# A nanobody at the surface of RelE

The starting design is a nanobody whose three binding loops, CDR1 to CDR3, rest against loops and strands of the addiction module toxin RelE from Oceanicoccus sagamiensis. All structures and binding effects here are computed rather than measured, and may be mistaken.

Target: MKKFAFVNDAAEREYKGLPVDIQDEFGKDLRRIQYGQNPELVIRHLNSLGAGVVELKINGSPAFRCVYVVKYLDTVVVLHSFTKTTNGVDRQAMKVAEQRLKELKAAL

Starting binder: QVQLVESGGGLVQPGGRLRLSCAASGFTFSPRQMQWYRQSPGTERELVAAISRGGKNTDYGDSVKGRFTISRDNAKTTVYLEMNSLKPEDTATYYCSAVMNMEIYWGRGTQVTVSS

Numbering runs sequentially along each chain, without an antibody scheme. CDR1 meets target N38, V42 and I43, CDR2 forms salt bridges with target E40 and K57, and CDR3 lies over target I43 and H45. Every swap is made in the binder and judged against the current lead, initially the starting design.

## CDR1 and the neighbouring loops

Problem: Binder R32 only grazes target N38. With R32->K, is binding tightened or loosened?

Solution: Greatly loosened, by the prediction. No reliable pose emerges, and so faint a contact does not explain why a swap that preserves charge costs so much.

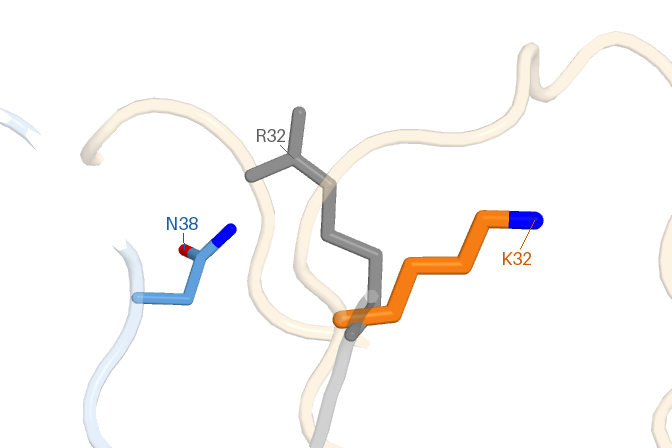
R32->K laid onto the earlier pose beside target N38, with the old side chain gray, the new one orange and the target blue. Only one of the repeated predictions is pictured each time, with dashes for its possible hydrogen bonds; only those that persist from model to model count as bonds in the text.

Problem: Binder M102 rests against target G52. What is the expected outcome of M102->L?

Solution: Likely comparable to the current lead, which stays. Leucine covers the same glycine, suggesting that either hydrophobic side chain serves.

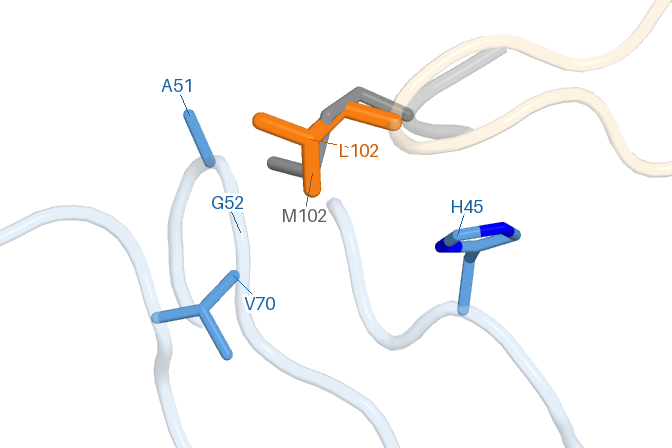
M102->L with target H45, A51, G52 and V70.

Problem: Binder S52 brushes target E40 and V42, while binder V99 lies against target I43 and H45. Do S52->W and V99->M improve, impair or maintain binding?

Solution: They are predicted to impair it severely, leaving no dependable pose. Both add bulk, so crowding is plausible, though either could be responsible.

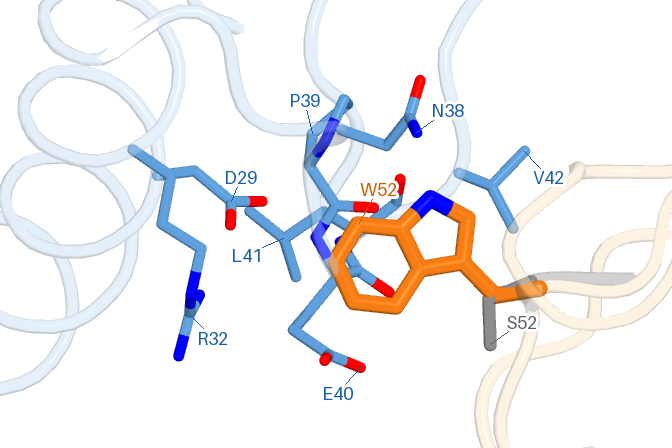
S52->W laid onto the earlier pose near target E40, L41 and V42.

Problem: The backbone of binder P31 hydrogen-bonds to target N38, which binder R32 grazes. Do P31->D and R32->T send binding up, down or leave it flat?

Solution: Far up, as computed, and this design becomes the current lead. D31 keeps the backbone bond and T32 makes no lasting contact, so the contacts do not explain the gain. Replacing proline may let the loop settle differently, but neither swap is tested alone.

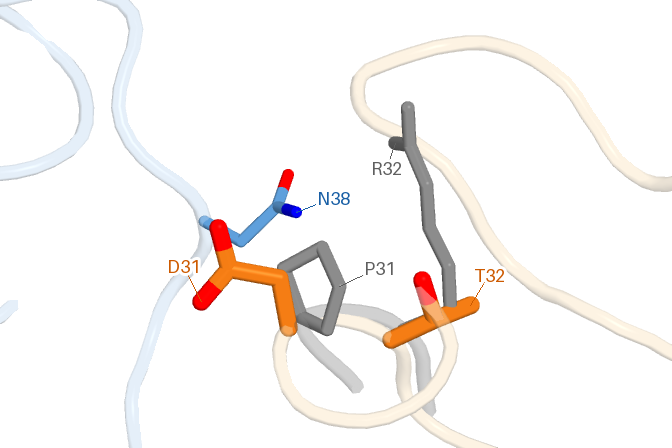
P31->D and R32->T beside target N38.

Problem: Binder Q33 leans on target V42 and hydrogen-bonds to the backbone of target I43. Does Q33->Y tighten or loosen binding?

Solution: It loosens predicted binding sharply, and no convincing pose remains. A rigid ring probably cannot fit where glutamine's amide reaches the backbone.

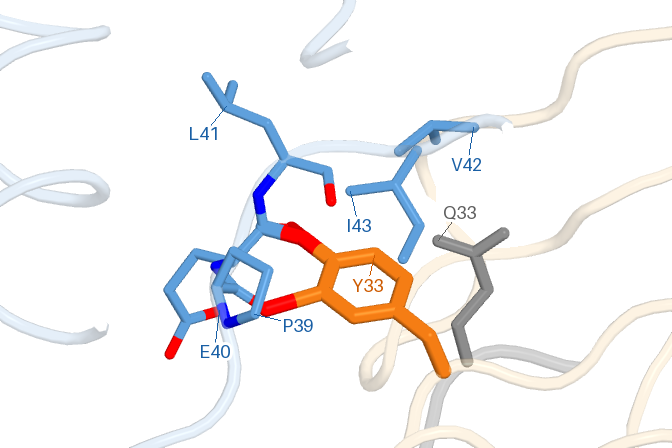
Q33->Y with target L41, V42 and I43.

## CDR3 and the contacts around it

Problem: Binder M100 has no stable hold on the target. How should M100->T compare with the current lead?

Solution: Binding is expected to improve, and the swap is carried forward. The T100 backbone bonds to target H45, and binder N101 gains a hydrogen bond to target Y68. Binder V99 and M102 lose their packing against target H45 and V70, respectively, so the loop seems to trade packing for polar contacts.

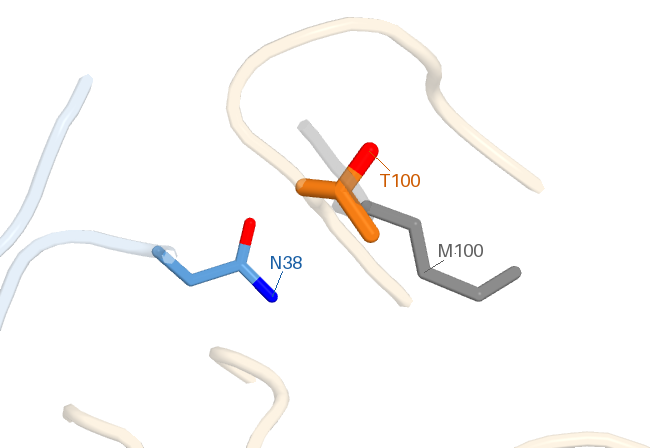
M100->T near target N38.

Problem: Binder D31 and N101 both bond to target N38 through their backbones. N101 also rests on target I33 and hydrogen-bonds to target Y68, while binder G54 skims target E40. Do D31->N, G54->V and N101->I improve, impair or maintain binding?

Solution: They impair modelled binding. N31 retains its bond, but I101 exchanges all three contacts for packing against target G36. Losing that amide is a plausible cause, though the other swaps may contribute.

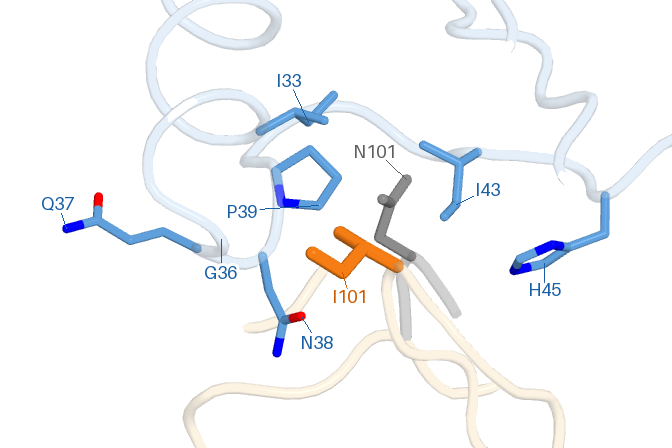
N101->I with target I33, G36 and N38.

Problem: Binder Q33 holds target V42 and I43, and the backbone of binder T58 bonds to target N59. With Q33->V and T58->Y, is binding up, down or flat?

Solution: Far down in the prediction, with no trustworthy pose. Valine, like tyrosine, lacks glutamine's amide, which suggests that its hydrogen bond matters. Y58 could also interfere.

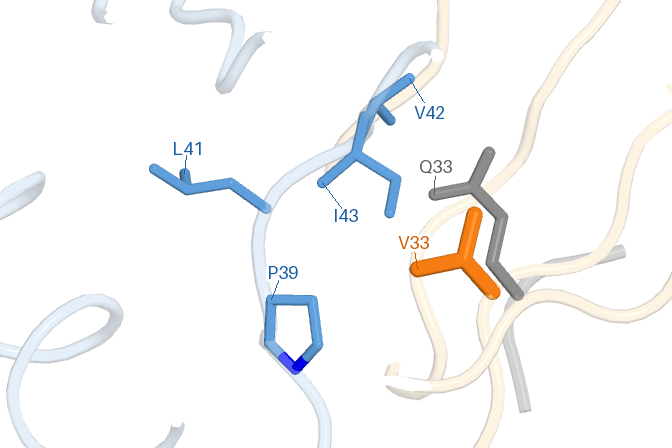
Q33->V with target P39, L41, V42 and I43.

## The patch around target K57

Problem: Binder D59 forms a salt bridge with target K57 and a hydrogen bond with target N59. Binder M102 brushes target H45 and V70, and binder I104 rests on that histidine. Do D59->E, M102->I and I104->L tighten or loosen binding?

Solution: They loosen it, by the look of the model. E59 bridges to both target K57 and R65, but I102 only grazes target H45 and L104 loses steady contact. The extra salt bridge may not repay the lost packing.

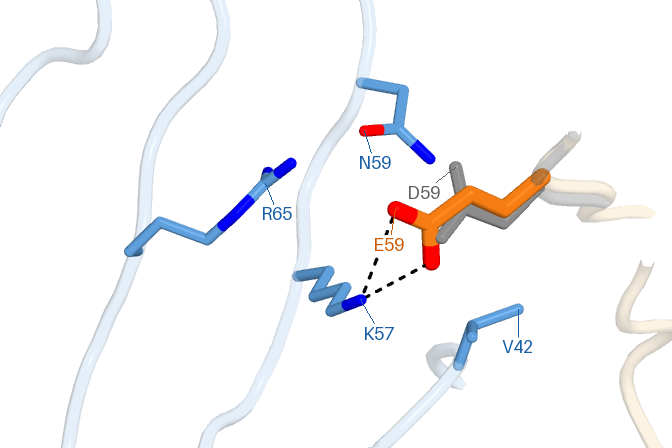
D59->E with target K57, N59 and R65.

Problem: Binder D59 engages target K57 and N59, and binder N101 engages target I33, N38 and Y68. What is expected of D59->N with N101->S?

Solution: Predicted binding falls below the current lead's. The bonds to target N59 and N38 survive, and binder A50 now meets target V42. However, the salt bridge and the contacts with target I33 and Y68 vanish, so lost charge and shorter reach could both matter.

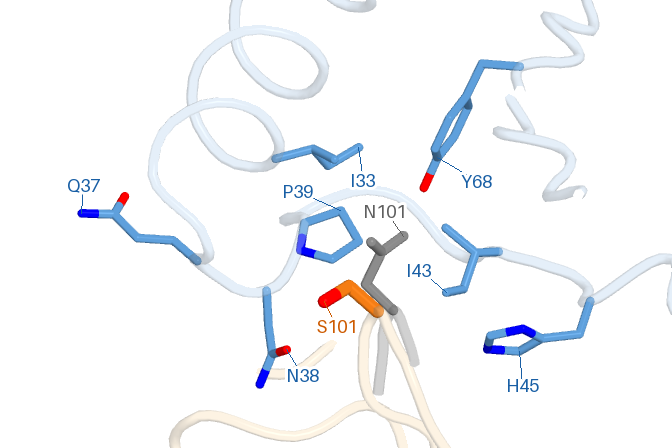
N101->S with target I33, N38 and Y68.

Problem: Binder D59 pairs with target K57, and the backbone of binder T100 bonds to target H45. Do D59->R and T100->N improve, impair or maintain binding?

Solution: They are expected to impair it greatly. N100 keeps the backbone bond, while R59 lies against target V42 and K57 and bonds to target N59. Its positive charge sits near target K57 and R65, making repulsion the likeliest explanation.

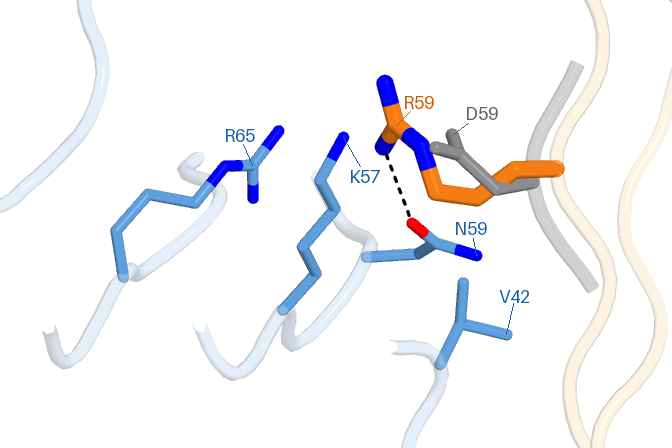
D59->R with target V42, K57, N59 and R65.

## Along the target from E40 to N47

Problem: Binder S52 skims target E40 and V42, binder N57 bonds to the backbone of target E40, and binder T100 bonds to target H45. With S52->G, N57->K and T100->I, is binding up, down or flat?

Solution: Far down, as modelled. G52 grazes only target V42, K57 on the binder turns to a salt bridge with target E25, and I100 has no stable contact. Binder V99 regains target H45, but binder N101 loses its bonds to target N38 and Y68. Hydrogen bonds lost across two loops probably outweigh the gains.

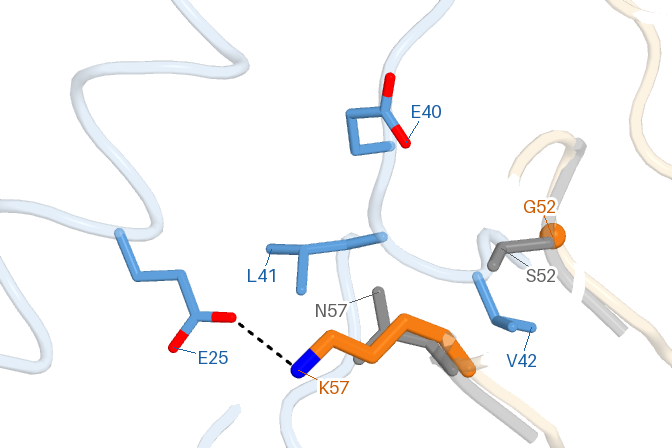
N57->K and S52->G with target E25, E40 and V42.

Problem: Binder R53 lies against target E40 in a salt bridge, close to the like charge of target R32. Binder N57 bonds to that glutamate's backbone. Do R53->Q and N57->D tighten or loosen binding?

Solution: They loosen computed binding. Q53 makes only glancing contacts, and D57 shifts to target V42, bonding to its backbone. Binder Q33, Q35 and A50 gain contacts, while binder T58 loses its bond. The rearrangement apparently cannot replace the salt bridge.

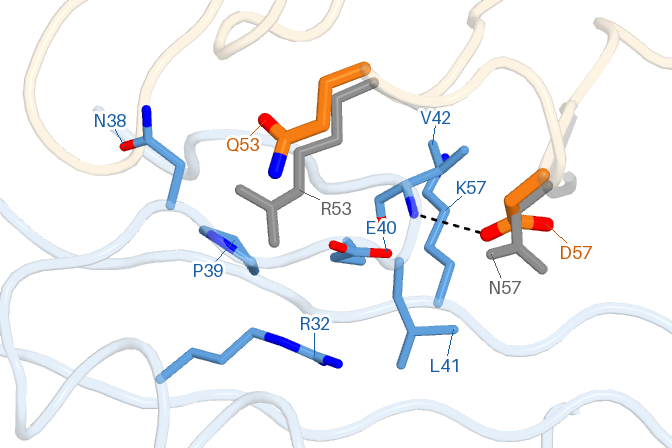
R53->Q and N57->D with target R32, E40 and V42.

Problem: Binder R53 pairs with target E40. How should R53->S alone compare with the current lead?

Solution: Binding is predicted to be much weaker. Serine makes no lasting contact, suggesting that arginine's reach and charge are worth more than any relief from repulsion by target R32.

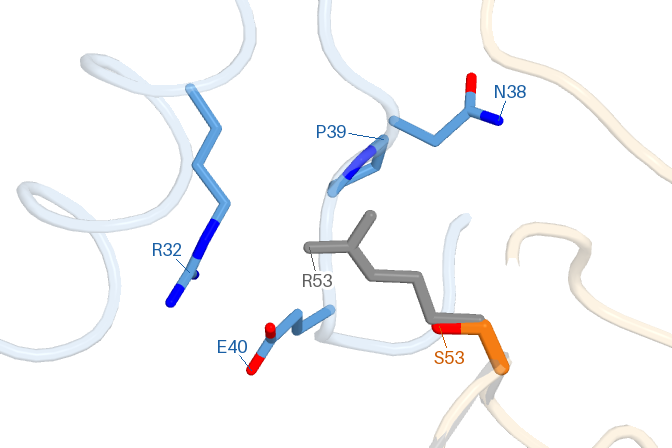
R53->S with target R32, N38, P39 and E40.

Problem: Binder R53 holds target E40, and binder N101 holds target I33, N38 and Y68. Do R53->A and N101->L improve, impair or maintain binding?

Solution: They impair predicted binding heavily. A53 loses steady contact, and L101 spreads over target G36 to P39 without hydrogen bonds. Hydrophobic packing seems a poor substitute for these polar pairings.

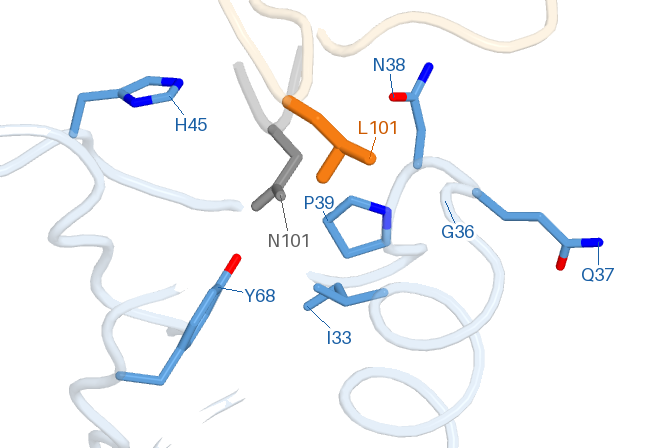
N101->L with target G36, Q37, N38, P39 and Y68.

Problem: Binder T32 has no stable contact, binder M102 brushes target H45 and V70, and binder I104 rests on target H45. With T32->Y, M102->Y and I104->E, is binding up, down or flat?

Solution: Up, by the prediction, and all three swaps are kept. Y102 lies against target V70, E104 hydrogen-bonds to target H45 and N47, and Y32 finds no steady partner. Binder N101 adds packing against target Y68 but loses its bond to target N38, and binder R53 is no longer close to target R32. The new CDR3 contacts plausibly help, though no swap is isolated.

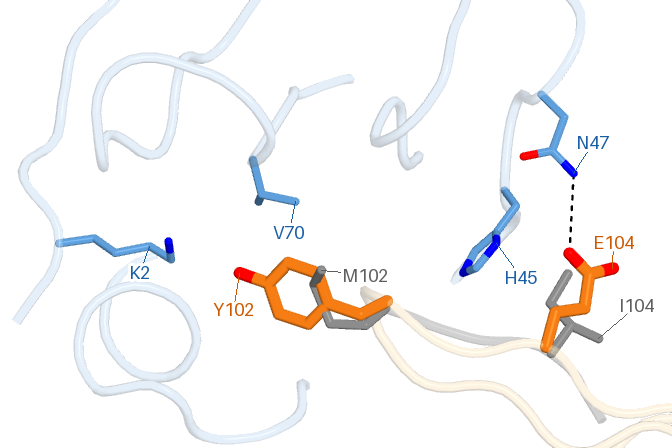
I104->E and M102->Y with target H45, N47 and V70.

## The whole interface

This last design is the best overall, with predicted binding far better than the start's. It carries P31->D, R32->Y, M100->T, M102->Y and I104->E.

Final binder: QVQLVESGGGLVQPGGRLRLSCAASGFTFSDYQMQWYRQSPGTERELVAAISRGGKNTDYGDSVKGRFTISRDNAKTTVYLEMNSLKPEDTATYYCSAVTNYEEYWGRGTQVTVSS

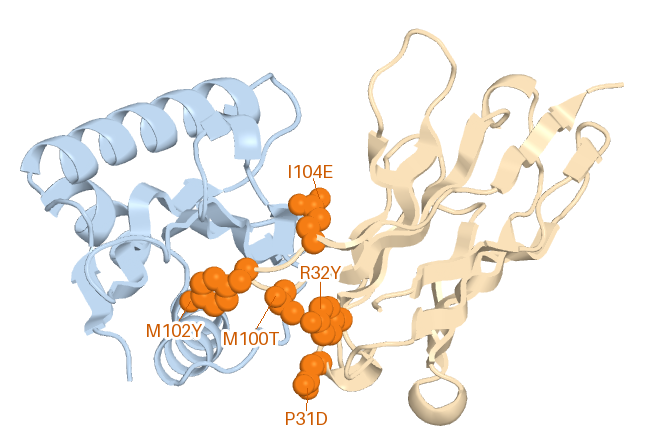
The final complex, with the target pale blue, the binder pale orange and side chains that differ from the start as orange spheres.

The predictions favor a binder anchored by polar side chains: glutamine at 33 for the backbone of target I43, a long positive residue at 53 for target E40, asparagine at 57 for that glutamate's backbone, and aspartate at 59 for target K57. In CDR3 they favor threonine at 100 and asparagine at 101, which reaches target I33 and Y68. An aromatic ring at 102, a hydrogen-bond acceptor at 104 and aspartate at 31 are supported only in combination with other swaps.

They argue against positive charge at binder position 59, shortening 53, replacing the amides at 33 or 101, and adding bulk at 52 and 99 together. On this surface, new contacts seldom appear to make up for breaking an established salt bridge or side-chain hydrogen bond.